# An antibody on a bacterial helical surface: heavy-chain mutations in CDR-H1, CDR-H2 and CDR-H3

The surface covered by this binder is formed by two helical stretches of a bacterial coiled coil domain-containing protein; the sequence shown may be only one domain of it. The surface mixes charged side chains, both acidic and basic, with small residues such as alanine and serine and a few greasy patches. The binder is an antibody Fv, and its principal modelled contacts all come from the heavy chain. Every structure and every binding result described here was computed by a model; none was measured in a laboratory.

Target sequence: MKEELNKLVERLKTERDELKLRMHLASMEGKEEFSEAEKKWQQLKAKASEIADDAVETSEDLIAKTKIVGEELKETYKRISERLSQ

Starting antibody, heavy chain then light chain: VH: EVQLVESGGGLVQPGGSLRLSCVASGLTFSYYDMSWVRQAPGKGLEWVSAISDSGVFSYYSDSVKGRFTISRDSSMNTLYLQMDSLRVEDTAVYFCARLPFSEGSSSDLGVWFADYWGQGTLVTVSS VL: QSVVTQPPSVSAAPGQKVTISCSGGSFLGDRNVVSWYQQLPGTAPKLLIYDNNKRASGIPDRFSGSKSGTSATLDITGLQTGDEADYYCGTYDDINHRGVFGGGTKLTVL

Folding the sequences together gives this model.
Amino acid sequence: MKEELNKLVERLKTERDELKLRMHLASMEGKEEFSEAEKKWQQLKAKASEIADDAVETSEDLIAKTKIVGEELKETYKRISERLSQ
Amino acid sequence: EVQLVESGGGLVQPGGSLRLSCVASGLTFSYYDMSWVRQAPGKGLEWVSAISDSGVFSYYSDSVKGRFTISRDSSMNTLYLQMDSLRVEDTAVYFCARLPFSEGSSSDLGVWFADYWGQGTLVTVSS
Amino acid sequence: QSVVTQPPSVSAAPGQKVTISCSGGSFLGDRNVVSWYQQLPGTAPKLLIYDNNKRASGIPDRFSGSKSGTSATLDITGLQTGDEADYYCGTYDDINHRGVFGGGTKLTVL
Repeated sequence: MKEELNKLVERLKTERDELKLRMHLASMEGKEEFSEAEKKWQQLKAKASEIADDAVETSEDLIAKTKIVGEELKETYKRISERLSQ
Repeated sequence: EVQLVESGGGLVQPGGSLRLSCVASGLTFSYYDMSWVRQAPGKGLEWVSAISDSGVFSYYSDSVKGRFTISRDSSMNTLYLQMDSLRVEDTAVYFCARLPFSEGSSSDLGVWFADYWGQGTLVTVSS
Repeated sequence: QSVVTQPPSVSAAPGQKVTISCSGGSFLGDRNVVSWYQQLPGTAPKLLIYDNNKRASGIPDRFSGSKSGTSATLDITGLQTGDEADYYCGTYDDINHRGVFGGGTKLTVL
């Protein structure tokens, strides 16, 4: 369970880094959307690090909720990437 | 318990090179951006460099750009600072610092602050 | 090159209040946030305040921060002899992607 969350975080990190490298090409609206996604990214990393570091009591429910946030962010990155390709 | 332990400081002549290491423990290293901050004897804090959690993005102060290289190795939980073409003004205690997550403000606006610091390692550049 | 200024020193008696200022022009504008650090003699810095006014874990509420316009302040109430240290403000230069520290303020408790 924790390993699956860590793998999701690592995939998102790669996708996020690729978008950040391309942001100089984005419209102001695209840059603003990426800026909002960065807030979600920081929130995801904060929660994932608490789980990974055993700073909170970990449950399957907590891991599942955290993965949901990660999947939402993944969809957000896909939308931003598609707009950059137009 | 987060611990950052710097090493690799020492005495070196101007124009020489030195590599600093910072071994991190008590954290999931791959989640954190990291930074080097230095302090010349009797002087204030000076930001030197920072590196993103993936290592893809790195940033340098103007005073060291082109001479210093920050890097990281996630398998060894270690942050590095390669210092080339050293000058007398590079003499300082060099601190390793962790850059935490910002929850309540935009992360893209530079909520760049250091919550854990190592003890520092002394670099002396002298003839 | 950013200039973030602090008074070089401040002093007060135990039990009193001190205010340490941090001024930085464009680098302490609306988009910038300020952090504050305490450095006890011979030690590494310690985070006191982040995001302008949020206390780091374990920092007592007699330490408080605020930011208004291009200026930020650290207030220390109920001053203790153990508060004698150097204090630094820090911010981020979002134009050049760099951390920036103030010059530091030496607090003497008389």

Residues are numbered sequentially along each chain as shown, not by an antibody numbering scheme.

In the starting model, heavy-chain Thr28, Ser30 and Tyr31 (CDR-H1) met target Asn6, Val9, Glu10, Lys13, Ala48, Ser49 and Asp53. Heavy-chain Asp53, Ser54, Val56 and Phe57 (CDR-H2) lay along target Lys13, Asp17, Lys20, Leu21 and Lys45. Heavy-chain Phe101 (CDR-H3) sat against target Lys45, Ala46 and Ser49. This was the first parent sequence.

## Heavy-chain D53Q

The first variant carried one mutation in CDR-H2, D53Q. It is predicted to be strongly harmful, and the parent sequence was kept. Heavy-chain Asp53 had rested against target Lys13 and formed a salt bridge with target Lys45. With Gln53, the model could no longer place the antibody with confidence. Glutamine is polar but uncharged, so the loss of the salt bridge is a likely reason.

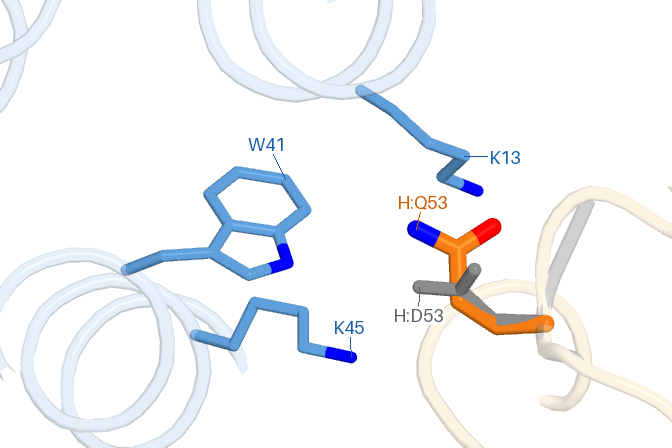
Close-up of heavy-chain D53Q with target Lys13, Trp41 and Lys45; the old side chain is gray, the new one orange and the target's residues blue. In every panel, a dashed line is a polar contact in that particular model; a bond that most other predictions lack is treated as absent in the text.

## Heavy-chain D53V and F57D

This variant changed two CDR-H2 positions, D53V and F57D. The calculation strongly disfavored the pair, which was not carried forward. Asp53 had supplied the charge facing target Lys45, while Phe57 had covered target Asp17, Lys20 and Leu21. No reliable placement emerged for the double variant. Valine cannot form a salt bridge, and Asp57 would bring a negative charge toward target Asp17; either could have contributed, and the pair does not separate them.

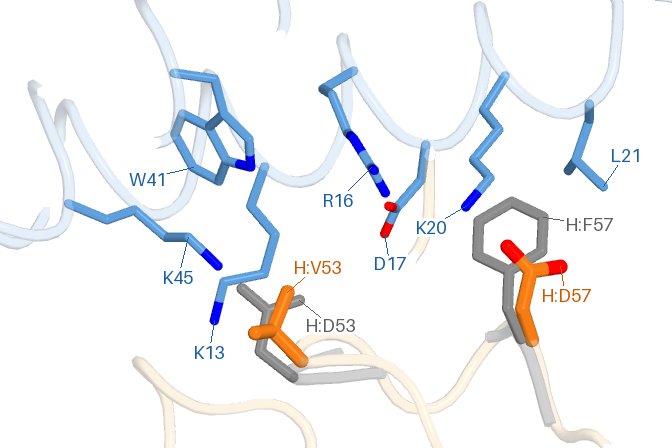
Close-up of heavy-chain D53V and F57D with target Lys13, Asp17, Lys20, Leu21 and Lys45 among the residues drawn.

## Heavy-chain Y31F and Y59I

Here Y31F in CDR-H1 was combined with Y59I in CDR-H2. The combination is predicted to be strongly harmful, so the parent sequence stood. Heavy-chain Tyr31 had hydrogen-bonded to target Asn6 and nestled against Val9, Ala48 and Ser49, whereas Tyr59 had only grazed target Lys20. The variant's binding pose was too uncertain to show what replaced these contacts. Phenylalanine keeps the ring but lacks the hydroxyl, so a lost hydrogen bond may have mattered, although Y59I could also have played a part.

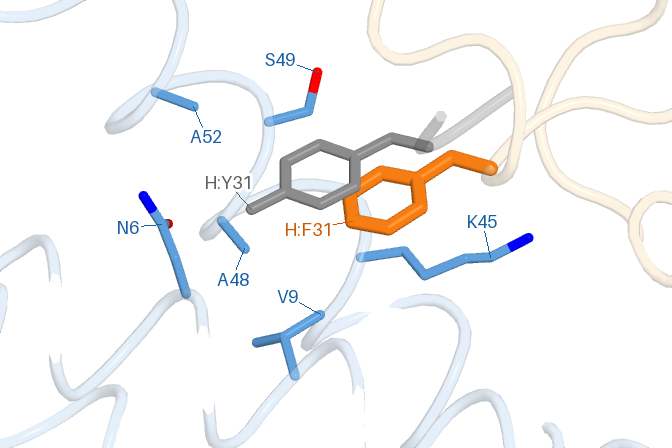
Close-up of heavy-chain Y31F with target Asn6, Val9, Lys45, Ala48, Ser49 and Ala52.

## Heavy-chain F57D and D108H

F57D was tried again, this time with D108H in CDR-H3. The calculation disfavored this variant by a wide margin, and neither mutation was kept. Phe57 had its contacts with target Asp17, Lys20 and Leu21; Asp108 had no lasting contact with the target at this stage. Once more the modelled pose was unreliable. Replacing a greasy ring with an acid near target Asp17 is a plausible cause, but the contribution of D108H remains unknown.

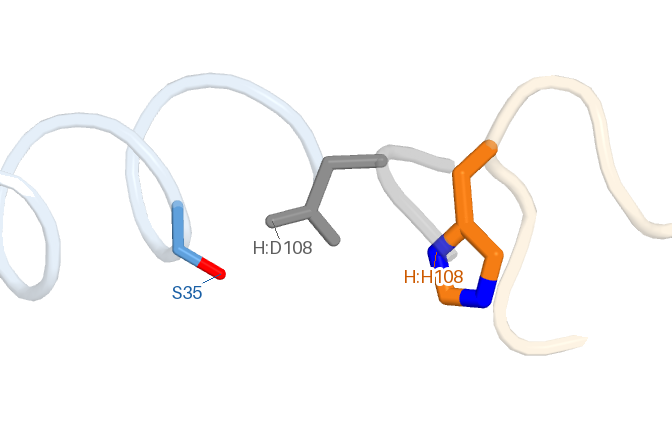
Close-up of heavy-chain D108H with target Ser35.

## Heavy-chain W112S

This variant exchanged a large aromatic residue in CDR-H3 for a small polar one, W112S. It is predicted to be helpful, and Ser112 became part of the parent sequence. Neither Trp112 nor Ser112 made a lasting contact with the target, so the contacts at this position do not explain the gain. Any benefit would have to be indirect.

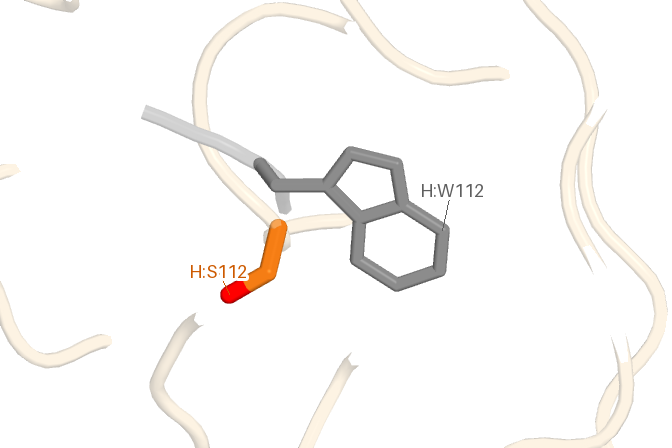
Close-up of heavy-chain W112S, with no target residue close enough to be drawn.

## Heavy-chain Y31S and F57H

Two aromatic residues were replaced together, Y31S in CDR-H1 and F57H in CDR-H2. The outcome was a strongly harmful prediction, and the parent sequence with Ser112 was retained. In that parent, Tyr31 bonded to target Asn6, lay against Val9, Ala48 and Ser49, and made a backbone hydrogen bond to target Lys45. Phe57 still covered target Asp17, Lys20 and Leu21. The variant had no dependable pose. Serine is far smaller than tyrosine and histidine is more polar than phenylalanine, so lost greasy contact is a reasonable inference, without blame being assigned to either mutation.

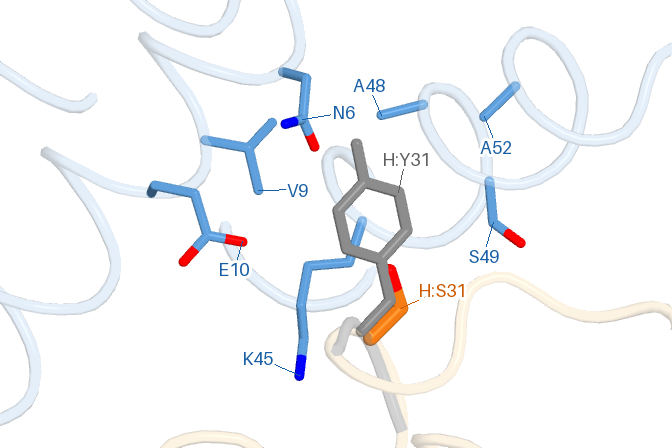
Close-up of heavy-chain Y31S with target Asn6, Val9, Glu10, Lys45, Ala48, Ser49 and Ala52.

## Heavy-chain V56T and Y59D

Both mutations in this variant, V56T and Y59D, fell in CDR-H2. Together they were strongly disfavored by the calculation and were dropped. Val56 had touched target Asp17, while Tyr59 had no lasting target contact in this parent. The model gave no trustworthy arrangement for the variant. Threonine is close to valine in size but more polar, and Asp59 adds a negative charge; the contacts cannot say which change mattered.

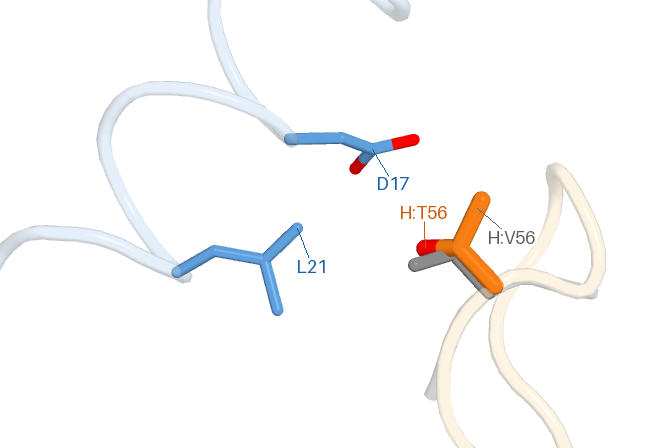
Close-up of heavy-chain V56T with target Asp17 and Leu21.

## Heavy-chain Y31F and S106D

Y31F returned, now beside S106D in CDR-H3. The pair is predicted to be strongly harmful, leaving the parent sequence unchanged. This time the contacts could be followed: Phe31 still lay against target Val9, Ala48 and Ser49 and also reached Ala52, but the hydrogen bonds to Asn6 and Lys45 were gone. Residue 106 only brushed target Ser35, before and after. The missing polar contacts at position 31 are the likelier explanation, though S106D was not tested alone.

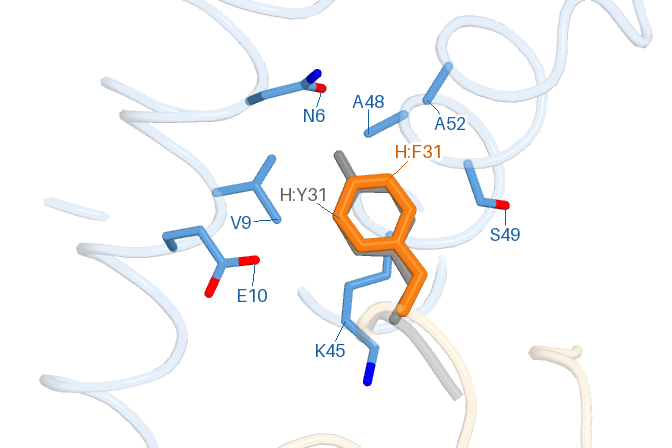
Close-up of heavy-chain Y31F with target Asn6, Val9, Glu10, Lys45, Ala48, Ser49 and Ala52.

## Heavy-chain Y59F and F101W

This variant joined Y59F in CDR-H2 to F101W in CDR-H3. The calculation strongly disfavored it, and both mutations were discarded. Tyr59 made no lasting target contact, but Phe101 sat against target Lys45, Ala46 and Ser49. The antibody could not be confidently positioned after the change. Tryptophan is bulkier than phenylalanine and may have been too large for this site, an inference that the accompanying Y59F leaves open.

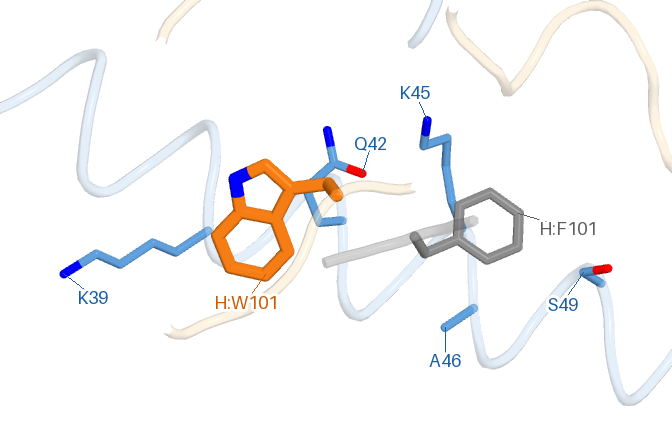
Close-up of heavy-chain F101W with target Lys39, Gln42, Lys45, Ala46 and Ser49.

## Heavy-chain P100G and E103D

Two CDR-H3 mutations were made together, P100G and E103D. The pair is predicted to be strongly helpful, and both entered the parent sequence alongside Ser112. The local contacts were modest: Gly100 lightly touched target Gln42, where Pro100 had made no lasting contact, and Asp103 skimmed Lys39 and Gln43, where Glu103 had rested against Gln43. In the new parent, heavy-chain Asp108 also formed a salt bridge with target Lys20. Glycine is more flexible than proline, so the loop may have settled differently, but the two mutations were not separated.

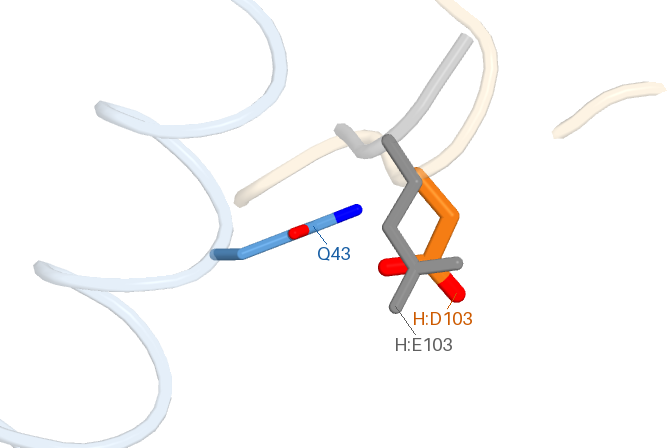
Close-up of heavy-chain E103D with target Gln43.

## Heavy-chain S30W and D108N

S30W in CDR-H1 was paired with D108N in CDR-H3. This variant is predicted to be harmful, and the parent sequence was kept. Trp30 lay against target Val9, Glu10 and Lys13 and preserved the backbone hydrogen bond to Lys13, but Ser30's hydrogen bond to Glu10 disappeared. Asn108 lost both the contact and the salt bridge with target Lys20. New contacts, from heavy-chain Tyr31 to target Ala52 and from heavy-chain Asp53 to target Lys13, did not compensate. Asparagine has no charge to offer Lys20, which may explain part of the loss.

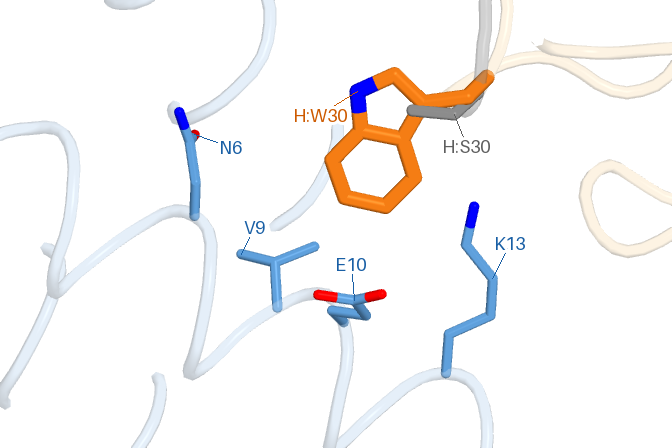
Close-up of heavy-chain S30W with target Asn6, Val9, Glu10 and Lys13.

## Heavy-chain F101W

F101W was now tested by itself, in the parent carrying Gly100, Asp103 and Ser112. The calculation strongly disfavored it, and Phe101 stayed. Phe101 had been in contact with target Lys45, Ala46 and Ser49; with Trp101, no pose could be trusted. Because nothing else changed, the predicted harm belongs to this mutation. The larger side chain probably fits poorly here.

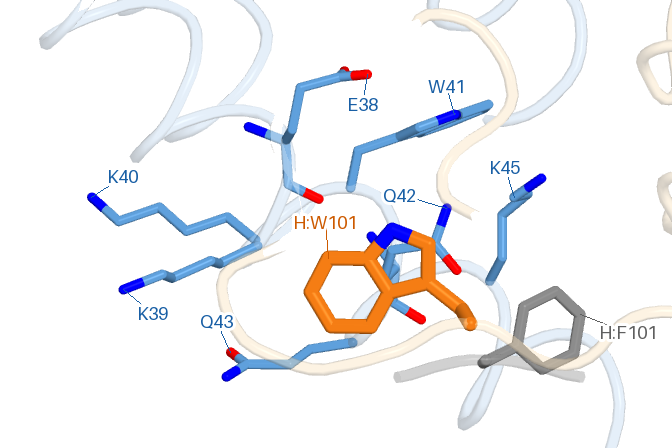
Close-up of heavy-chain F101W with target Lys39, Gln42, Gln43 and Lys45 among the residues drawn.

## Heavy-chain T28I and F57L

This variant combined T28I in CDR-H1 with F57L in CDR-H2. It is predicted to be strongly harmful, and the parent sequence remained in place. Thr28 had made side-chain and backbone hydrogen bonds to target Asp53; Ile28 lost both and touched Ala52 instead. Leu57 kept Phe57's contacts with target Asp17, Lys20 and Leu21. New polar contacts also appeared, from heavy-chain Asp33 to target Lys45, Ser52 to Asp17 and Ser102 to Gln42. Isoleucine's side chain cannot hydrogen-bond, which may have contributed, but the contacts do not account for so large a drop.

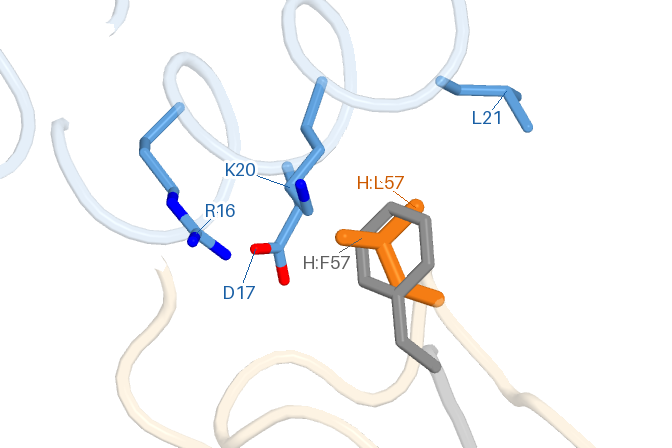
Close-up of heavy-chain F57L with target Arg16, Asp17, Lys20 and Leu21.

## Heavy-chain T28S and S107R

T28S in CDR-H1 was tried with S107R in CDR-H3. The pair is predicted to be essentially harmless, neither better nor worse to any meaningful degree, and the parent sequence was not replaced. Ser28 kept both hydrogen bonds to target Asp53 and added contact with Ser49. Arg107 lost Ser107's light touch on target Glu38, and heavy-chain Asp108 lost its salt bridge with target Lys20. Serine retains threonine's hydroxyl, which fits the preserved bonding at position 28; gains and losses may have offset each other.

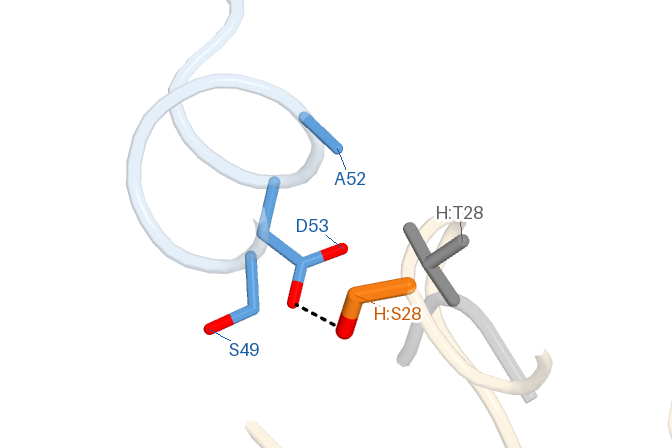
Close-up of heavy-chain T28S with target Ser49, Ala52 and Asp53.

## Heavy-chain T28R and S102T

In this variant, T28R in CDR-H1 accompanied S102T in CDR-H3. The two are predicted to be helpful together, and both joined the parent sequence. Arg28 gave up the hydrogen bonds to target Asp53 but gained one to Asn6, along with contact against Asn6 and Ala52. Residue 102 lightly touched target Gln42 both before and after. Arginine's longer, polar side chain probably helped it reach Asn6, although S102T was never isolated.

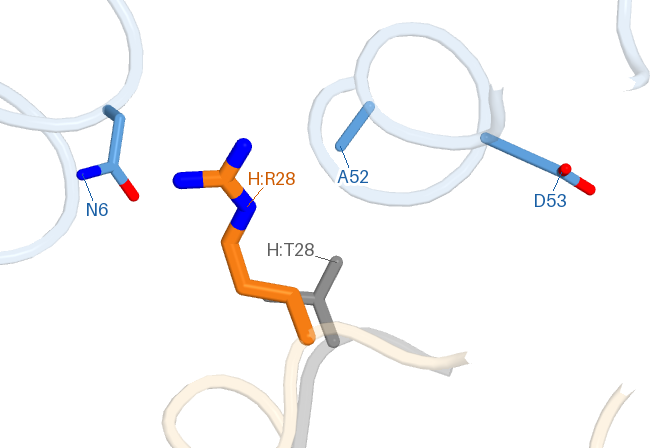
Close-up of heavy-chain T28R with target Asn6, Ala52 and Asp53.

## The final antibody

The best design overall carried heavy-chain T28R, P100G, S102T, E103D and W112S. It is predicted to be far better than the starting antibody, with a confidently modelled interface. Whether it binds in reality is unknown.

Final sequence, heavy chain then light chain: VH: EVQLVESGGGLVQPGGSLRLSCVASGLRFSYYDMSWVRQAPGKGLEWVSAISDSGVFSYYSDSVKGRFTISRDSSMNTLYLQMDSLRVEDTAVYFCARLGFTDGSSSDLGVSFADYWGQGTLVTVSS VL: QSVVTQPPSVSAAPGQKVTISCSGGSFLGDRNVVSWYQQLPGTAPKLLIYDNNKRASGIPDRFSGSKSGTSATLDITGLQTGDEADYYCGTYDDINHRGVFGGGTKLTVL

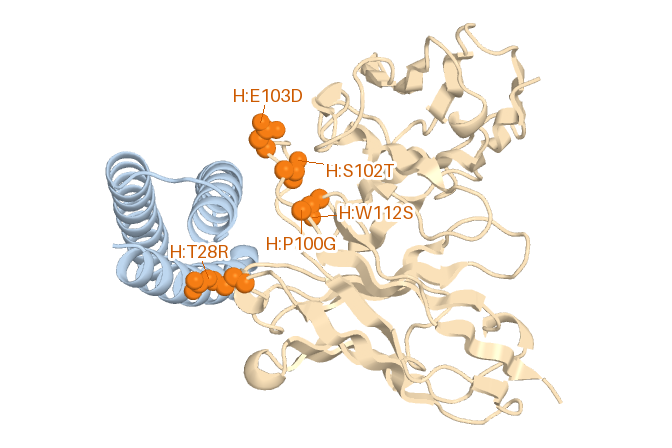
The whole final complex, with the target pale blue, the binder pale orange and the side chains that differ from the start shown as orange spheres.

## What this target wants from a binder

The predictions favor a heavy chain that matches charge with charge and fills the greasy patches without crowding them. At position 53, they favor a negative side chain facing target Lys45: D53Q alone was strongly disfavored. Asp108 appears useful opposite target Lys20, but the evidence is weaker because its replacements always came with other mutations.

Position 31 seems to want tyrosine, combining a ring against Val9, Ala48 and Ser49 with a hydrogen bond to Asn6; both phenylalanine variants and the serine variant fared badly, always in pairs. Position 57 seems to favor phenylalanine over aspartate, histidine or leucine, again only from paired tests. At position 101, phenylalanine is clearly preferred to tryptophan, which failed even alone.

Position 28 tolerates more variety. Hydrogen-bonding side chains did acceptably there, with arginine in the most favorable pair, whereas isoleucine appeared in a harmful one. In CDR-H3, glycine at 100 with aspartate at 103 was favored as a pair, and serine at 112 was favored alone without a contact to explain it. The predictions advise against removing the charge at 53, enlarging 101, or placing an acid at 57 near target Asp17. The effects of changes at 56 and 59 remain unresolved.